# Reviewing a helical minibinder against a Clostridium WYL domain-containing protein

The starting design was a 94-residue, three-helix minibinder set against a WYL domain-containing protein from Clostridium, possibly just one domain of it.

Target: MDGTDWITKELVPVIIKIDKSLKDRIIERFGEENIIAQDEDNYIAKYPIVDSEEGYNVFLRFGSKCEVIEPTSVRENFKKYLMEIMDIYK

Starting binder: SIEEKEALIHKRMDQVDQVADYAARVRARVARTGSEKAKAELRALIALIKKAMIVLKYDIDVHFGEGEAFRKMRRKFRRKAAVWKVRLRFLESQ

The predicted pose of the binder on its target:
């Protein structure tokens, strides 16, 4: 069936750590059901993304208050993307 | 444009509806014949609908920023997802 290639998009579930100051924005964006744990300062959430710039940009709108924790492969790829951006400003 | 993104998402929602409609016909064939090929096809279609719901939610997050356009699309997705979850329960109720 042509035009349904979008369904085959490979999403990787990632674990993110989110500053609690973002609670309302996180619930609005991701839904409360995606919050799986918390500590004093942070929520822990699980959310699927494409392991590429498209996916990383979903989290970048939250700046330094959102961190990809797992899987290590996505965390490192995201870090590499951020370093490439920083290099433009050198 | 925002209009183009909304049209894309609506088209994709319609495509999920079409897959669910087809899956219901395959389910009816399983009930009539007991065909193992039809059972395998039904399982694949159920998995496809579930995958589509996940990808579609992600696509909405990618294409829409914060604001009323995002909230509007999220509400529409929630209504459609509720219907698709009910349809999935029926498809799985062999």
């Amino acid at each position: 069936m042509d035009g349904t290639d979008w369904i085959t998009k490979e999403l990787v579930p990632v674990i993110i750590k989110i500053d609690k100051s973002l609670k309302d924005r996180i619930i609005e964006r991701f839904g409360e059901e995606n919050i799986i744990a918390q500590d004093e300062d942070n929520y822990i959430a699980k959310y699927p993304i494409v392991d590429s710039e498209e996916g990383y940009n979903v989290f970048l709108r939250f700046g330094s208050k959102c961190e990809v924790i797992e899987p290590t492969s996505v965390r490192e790829n995201f870090k590499k993307y951020l370093m490439e951006i920083m290099d433009i400003y050198k | 444009s925002i209009e183009e993104k909304e049209a894309l998402i609506h088209k994709r929602m319609d495509q999920v509806d079409q897959v669910a409609d087809y899956a219901a016909r395959v389910r009816a064939r399983v009930a009539r014949t007991g065909s193992e090929k039809a059972k395998a096809e039904l399982r694949a279609l159920i998995a496809l609908i579930k995958k589509a719901m996940i990808v579609l939610k992600y696509d909405i997050d990618v294409h829409f920023g914060e604001g009323e356009a995002f909230r509007k699309m999220r509400r529409k997705f929630r209504r459609k997802a509720a219907v698709w979850k009910v349809r999935l329960r029926f498809l799985e109720s062999q």

The binder's first and second helices met target Trp6 and Ile7. The second continued past target Lys9, Leu11 and Tyr47 through Val50, while the following loop and third helix lay against target Arg25, Glu28 and Arg29. All structures and binding outcomes here were computed, not measured. Swaps always refer to binder residues.

## Leu48→Arg and Val55→Asp

In the second helix, Leu48 rested on target Ile7, and Val55 on target Trp6, Lys9 and Leu11. With both swaps in place, predicted binding was far weaker than for the starting design. No reliable pose emerged. Burying a carboxylate in Val55's greasy surroundings was a plausible cause, though neither swap was tested alone.

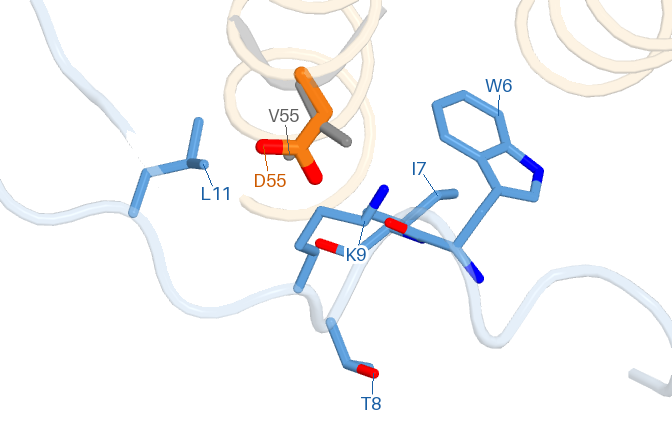
Val55→Asp, laid onto the earlier pose, near target Trp6, Ile7, Lys9 and Leu11, with the old side chain gray, the new one orange and target residues blue. These views use one predicted model apiece and draw its polar contacts as dashes; the discussion ignores those that don't recur across predictions.

## Asp61→Asn

Asp61, late in the second helix, formed a salt bridge with target Arg29 and a hydrogen bond with target Tyr47. Predicted affinity increased, and this mutant became the running best. Asn61 hydrogen-bonded to both residues and touched target Phe30, while its backbone reached target Arg61. A neutral amide, able to donate as well as accept hydrogen bonds, apparently suited this partly aromatic site better than a charge.

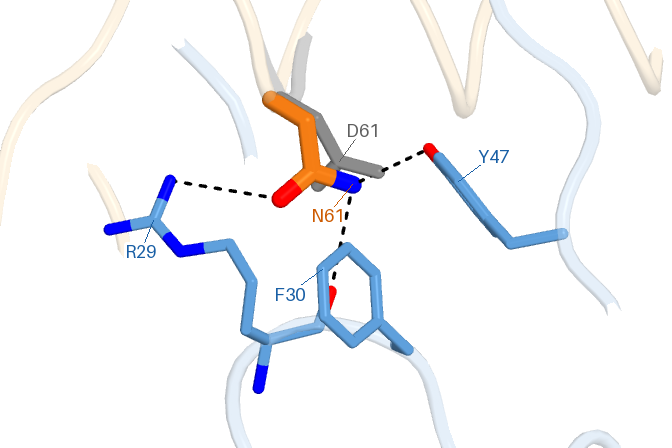
Asp61→Asn beside target Arg29, Phe30 and Tyr47.

## Lys57→Arg

Lys57, a turn earlier, bonded to the target's Phe30 backbone and Asn34 and paired with its Glu33. After the swap, the modeled complex held about as well as before, so Lys57 stayed. Arginine preserved the backbone bond and salt bridge, suggesting that either cation could do this job.

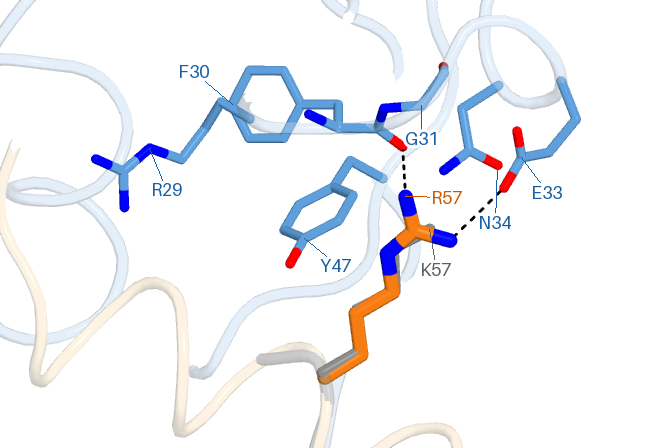
Lys57→Arg near target Phe30, Glu33 and Asn34.

## Leu48→Phe and Lys51→Arg

Both residues lay against target Ile7, and Lys51 also bonded to the backbone of target Ile7 and Lys9. With these swaps, predicted binding was weaker than for the running best. Phe48 additionally reached target Thr4, but Arg51 lacked the Lys9 bond and binder Ala52 lost touch with Ile7. The bulkier pair may have disturbed a close fit.

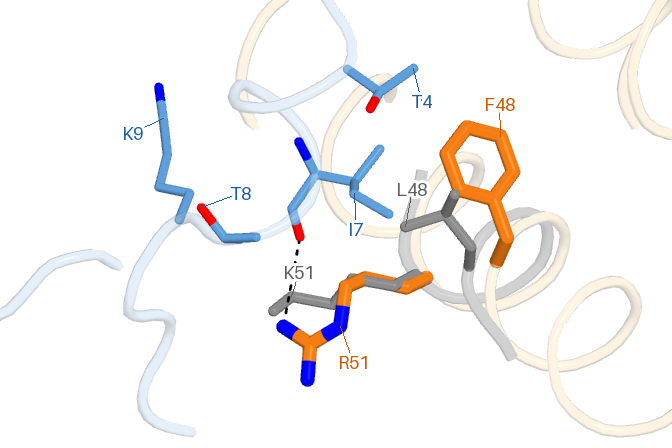
Lys51→Arg and Leu48→Phe around target Thr4, Ile7 and Lys9.

## Gln15→Glu and Leu56→Glu

Gln15, in the first helix, hydrogen-bonded to target Trp6 and the Gly3 backbone, while Leu56 leaned on Trp6. Computed affinity decreased relative to the running best. Both glutamates still met Trp6, but the Gly3 bond disappeared and binder Asp59 sat near the like-charged target Glu54. Glutamate cannot donate a hydrogen bond as glutamine does, and probably made a poorer cover for the indole than leucine.

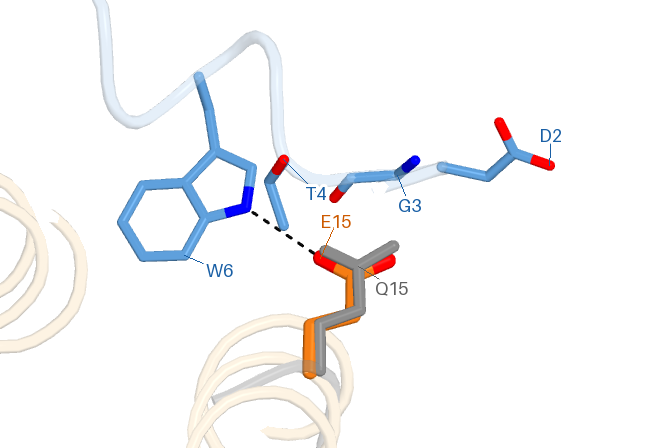
Gln15→Glu near target Gly3 and Trp6.

## Val19→Ile and Arg74→Met

Val19, in the first helix, touched target Met1; Arg74, in the third, bonded to the backbone of target Ile27 and Glu28. Owing to these swaps, the predicted complex strengthened, and both were carried forward. Ile19 only grazed target Ile7, and Met74 only grazed target Glu28 and Arg29. Binder Arg78 took over the backbone bonds, which may explain why Arg74 was dispensable, though the gain itself had no clear source.

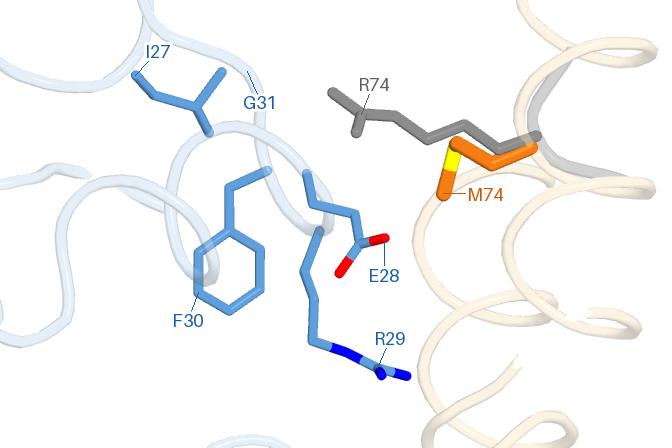
Arg74→Met beside target Ile27, Glu28 and Arg29.

## Ile54→Thr, Asp59→Ser, Ile60→Ala and Arg71→Gln

Asp59 and Arg71 formed salt bridges with target Lys9 and Glu28, respectively. Ile54 brushed target Leu11 and Pro48, and Ile60 brushed target Arg29. With all four replaced, predicted binding was far weaker than for the running best. Thr54 met Pro48 and Gln71 bonded to Glu28, but Ser59 and Ala60 made no lasting contact. Losing both charge pairs was the likeliest cost.

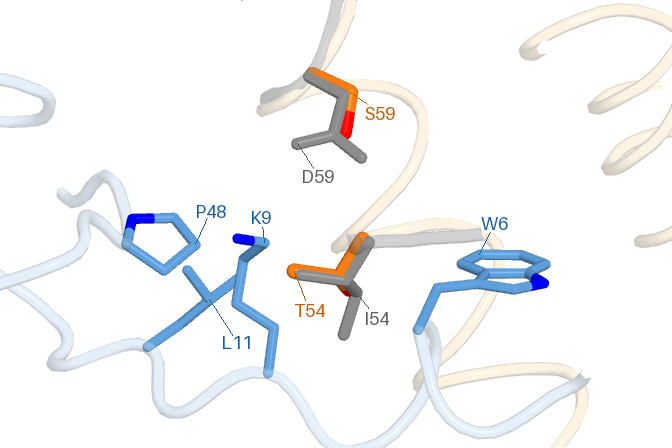
Ile54→Thr and Asp59→Ser near target Lys9, Leu11 and Pro48.

## Lys11→Ile, Gln15→Arg, Asn61→Pro and Phe70→Pro

Lys11 had no stable target contact, Gln15 bonded to target Trp6, Asn61 bonded to target Arg29 and Tyr47, and Phe70 covered target Glu28 and Arg29. Predicted affinity fell sharply. Ile11 remained uninvolved, Arg15 turned to the target's Asp2 backbone, Pro61 lost the side-chain bonds, and Pro70 left the interface. Prolines lack a backbone NH and may also have strained both helices.

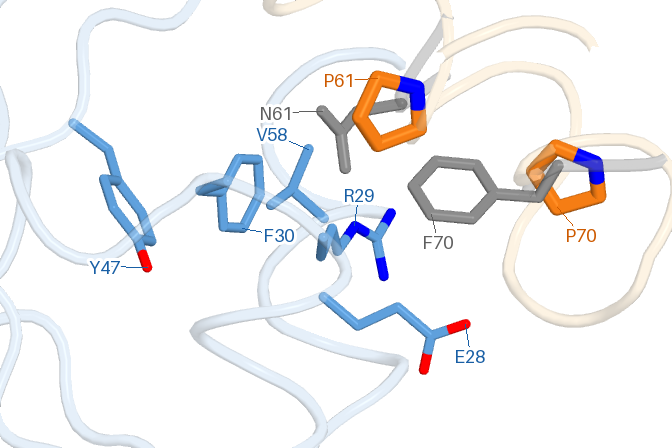
Asn61→Pro and Phe70→Pro near target Glu28, Arg29 and Tyr47.

## Ile54→Phe, Tyr58→Arg, Phe64→Leu and Arg71→His

Tyr58 nestled among target Lys9, Leu11, Ile49 and Val50, bonding to target Glu54 and the Gly55 backbone. Ile54 skimmed target Leu11 and Pro48, Phe64's backbone bonded to target Arg29, and Arg71 paired with target Glu28. Owing to these swaps, the modeled complex weakened greatly and had no trustworthy pose. Placing a charge in the tyrosine's largely nonpolar pocket was the leading suspect, though not an isolated one.

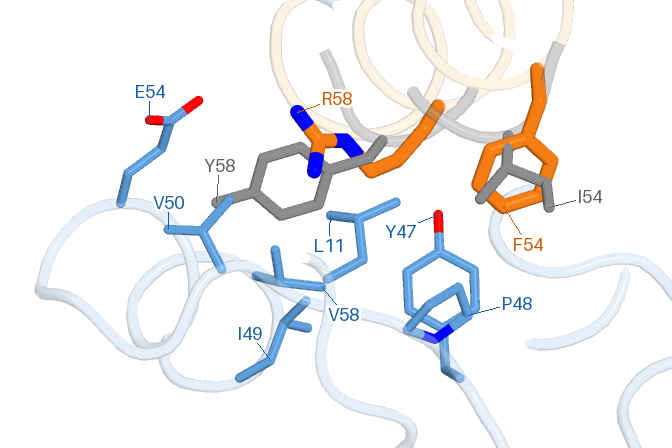
Tyr58→Arg and Ile54→Phe by target Leu11, Pro48, Ile49, Val50 and Glu54.

## Gln18→Arg

Gln18, in the first helix, had no persistent target contact. With arginine there, predicted binding was about the same, and the running best stood. Arg18 just brushed target Met1, consistent with a peripheral position.

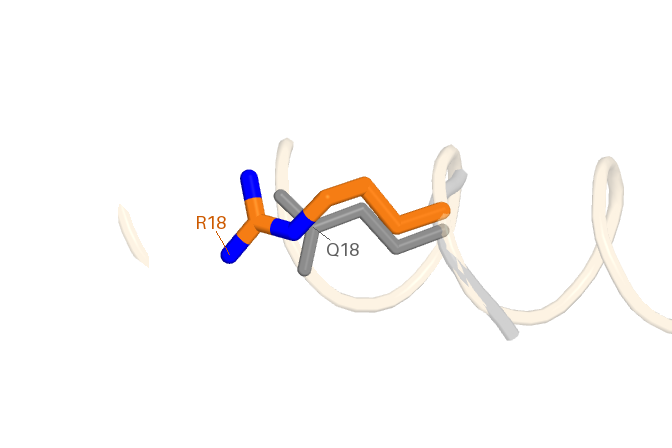
Gln18→Arg, with no target residue close enough to be drawn.

## Lys57→Arg and Val86→Arg

Lys57 now touched target Phe30 and Tyr47 and still paired with target Glu33; Val86, in the third helix, was outside the interface. Predicted affinity was roughly maintained, and neither swap was kept. Arg57 reproduced the lysine's contacts and Arg86 found none. Backbone bonds from binder Asn61 and Phe64 to target Arg29 dropped out without evident cost.

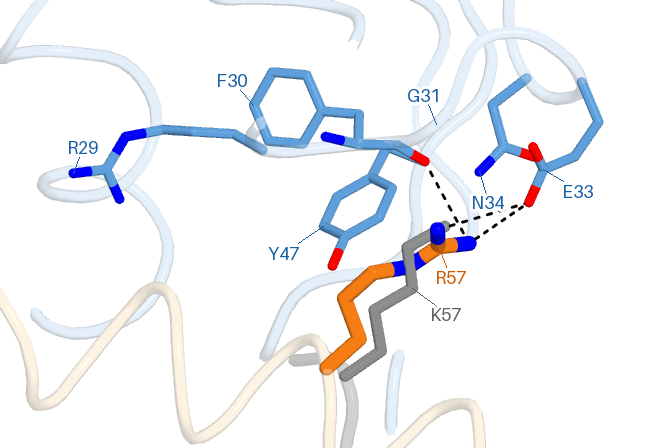
Lys57→Arg near target Phe30, Glu33 and Tyr47.

## His10→Asn, Asn61→His, Phe70→His and Val86→Lys

His10 and Val86 did not engage the target, whereas Asn61 bridged target Arg29 and Tyr47, and Phe70 lay across target Glu28 and Arg29. With these changes, the predicted complex weakened. Asn10 and Lys86 made no contacts. His61 kept the Tyr47 bond but lost a bond to Arg29, His70 touched only Arg29, and binder Glu66 lost its salt bridge to that arginine. A looser hold on Arg29 probably contributed.

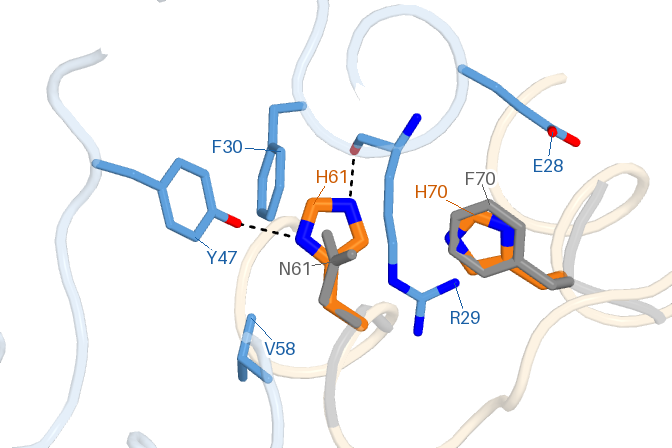
Asn61→His and Phe70→His around target Glu28, Arg29, Phe30 and Tyr47.

## Arg12→His and Phe70→Ala

Arg12, in the first helix, lay against target Trp6, and Phe70 against target Glu28 and Arg29. With both swaps in place, computed binding was weaker than for the running best. His12 still touched Trp6, but Ala70 reached nothing, pointing to the missing ring as the more likely cause.

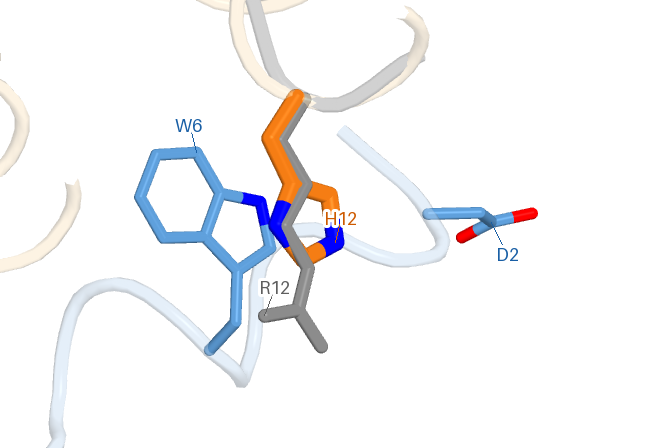
Arg12→His beside target Asp2 and Trp6.

## His10→Asn, Leu48→Lys, Ile54→Leu and Lys57→Asp

His10 was off the interface, Leu48 touched target Ile7, Ile54 grazed target Leu11 and Pro48, and Lys57 engaged target Phe30, Glu33 and Tyr47. Predicted affinity increased, and all four swaps entered the running best. Asn10, Lys48 and Leu54 behaved much like their predecessors. Asp57 gave up Phe30 and Glu33 but hydrogen-bonded to Tyr47 through both side chain and backbone, and binder Tyr58's backbone joined in. This closer hold on Tyr47 may have driven the gain, although no swap was isolated.

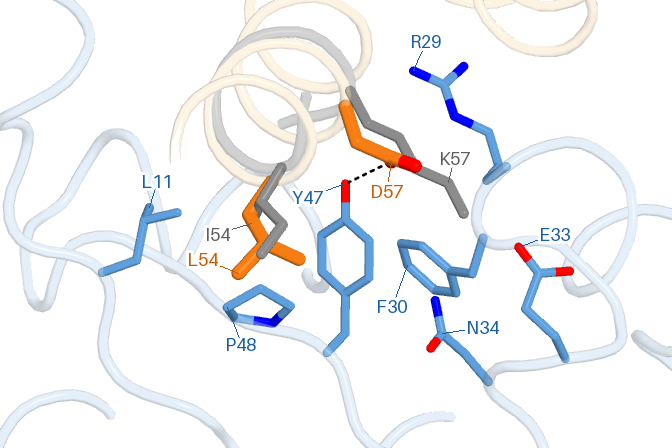
Lys57→Asp and Ile54→Leu near target Leu11, Glu33, Tyr47 and Pro48.

## Arg12→Asn, Asn61→Asp, Glu66→Asp and Phe70→Gly

Arg12 touched target Trp6, and Asn61 bonded to target Arg29 and Tyr47. The loop's Glu66 paired with target Arg25, Arg29 and Arg61, while Phe70 covered target Glu28 and Arg29. Owing to these swaps, the modeled complex weakened substantially. Asn12 bonded to Trp6, but Asp61 retained only a salt bridge to target Arg61, which the shorter Asp66 no longer reached. Gly70 scarcely met Arg29. The result agreed with the earlier preference for Asn61, though the other losses likely added to it.

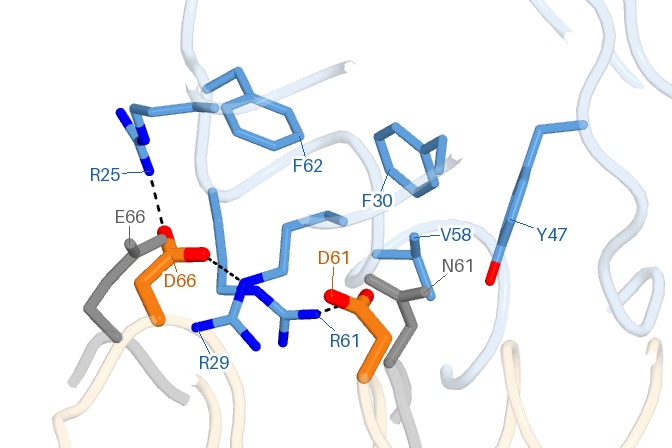
Asn61→Asp and Glu66→Asp among target Arg25, Arg29, Tyr47 and Arg61.

## Arg12→Met, Lys51→Tyr, Val62→Ser and Phe70→Ile

Arg12 met target Trp6, Lys51 bonded to the target's Ile7 and Lys9 backbone, Val62 touched target Glu54, and Phe70 lay on target Glu28 and Arg29. With these replaced, predicted binding was far weaker, and the pose changed. Met12 touched target Met1 and Trp6, while Ser62 and Ile70 lost contact. Tyr51 occupied the target's Leu11, Ile49 and Val50 patch, suggesting that it competed for Tyr58's site.

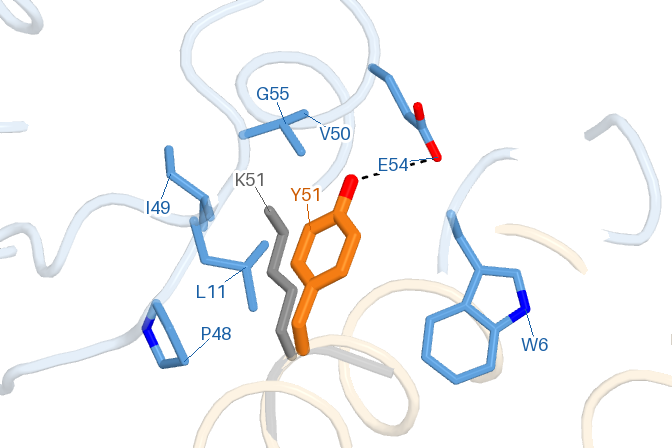
Lys51→Tyr near target Leu11, Ile49, Val50 and Glu54, with the old binder laid onto the new pose.

## Tyr58→Trp and Phe70→Tyr

Tyr58 filled its pocket and bonded to target Glu54 and Gly55; Phe70 covered target Glu28 and Arg29. Predicted affinity decreased against the running best. Trp58 retained most of the packing but neither of those bonds, while Tyr70 added bonds to the Glu28 and Arg29 backbone. The missing hydroxyl at position 58 probably outweighed that addition.

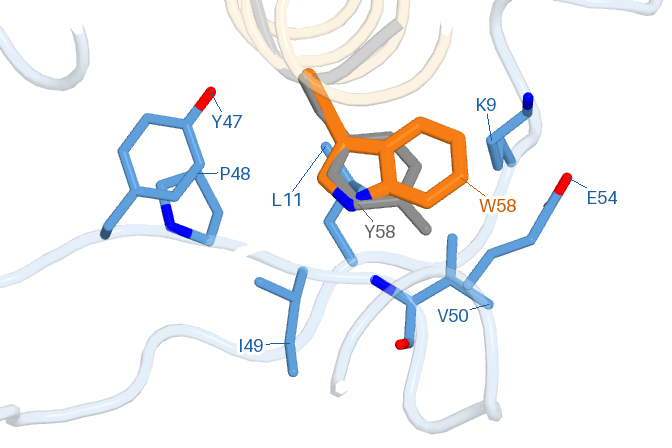
Tyr58→Trp among target Lys9, Leu11, Ile49, Val50 and Glu54.

## Ala52→Asp and Arg71→His

Ala52 tucked against target Trp6 and Ile7, and Arg71 paired with target Glu28. Owing to these swaps, the predicted complex weakened greatly. His71 made a hydrogen bond in place of the salt bridge. Asp52 lost contact, binder Gln15 and Val16 came away from Trp6, and binder Lys48 left Ile7. The carboxylate seemingly opened up this hydrophobic cluster.

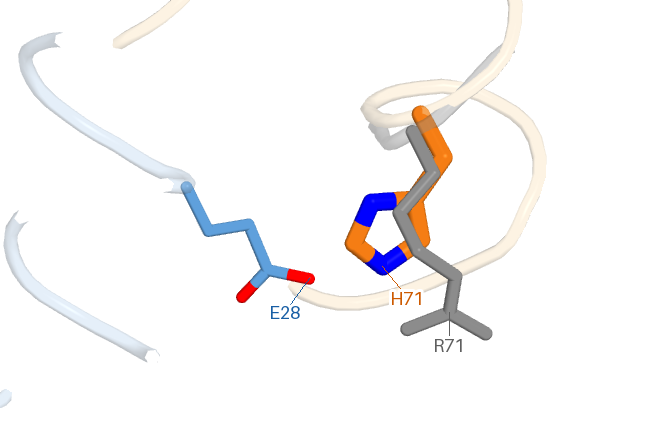
Arg71→His beside target Glu28.

## The best design and what the target wants

The best design carried His10→Asn, Val19→Ile, Leu48→Lys, Ile54→Leu, Lys57→Asp, Asp61→Asn and Arg74→Met. Its interface was modeled confidently, and its predicted binding was far stronger than the starting design's.

Final binder: SIEEKEALINKRMDQVDQIADYAARVRARVARTGSEKAKAELRALIAKIKKAMLVLDYDINVHFGEGEAFRKMMRKFRRKAAVWKVRLRFLESQ

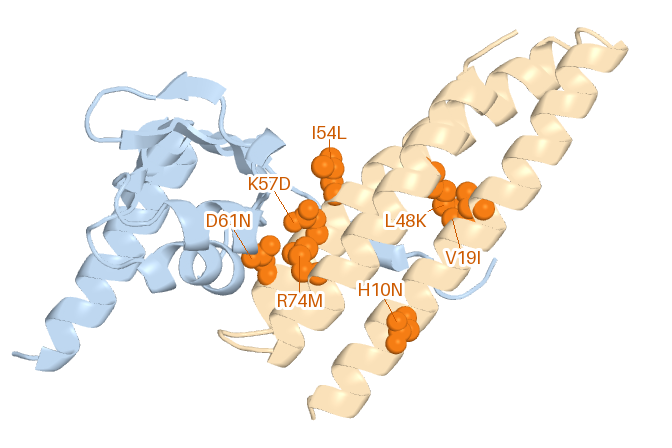
The final complex, with the target pale blue, the binder pale orange and side chains that differ from the start as orange spheres.

The predictions favored a close nonpolar fit around target Trp6 and Ile7, supplied by binder Ala52, Val55 and Leu56, with Gln15 and Lys51 providing hydrogen bonds. They favored Tyr58 for the target's Leu11, Ile49 and Val50 pocket, and short polar side chains, Asp57 and Asn61, at target Tyr47. The best model also kept Phe70 over target Glu28 and Arg29, and salt bridges from binder Asp59 to target Lys9, Glu66 to the target's arginines, and Arg71 to target Glu28.

Among these preferences, only Asn61 was established by a single swap; the rest were inferred from combinations. On that evidence, the predictions argued against acids at binder positions 52, 55, 56 and 61, bulkier residues at 51, prolines in the contact helices, and giving up Tyr58, Phe70 or Arg71.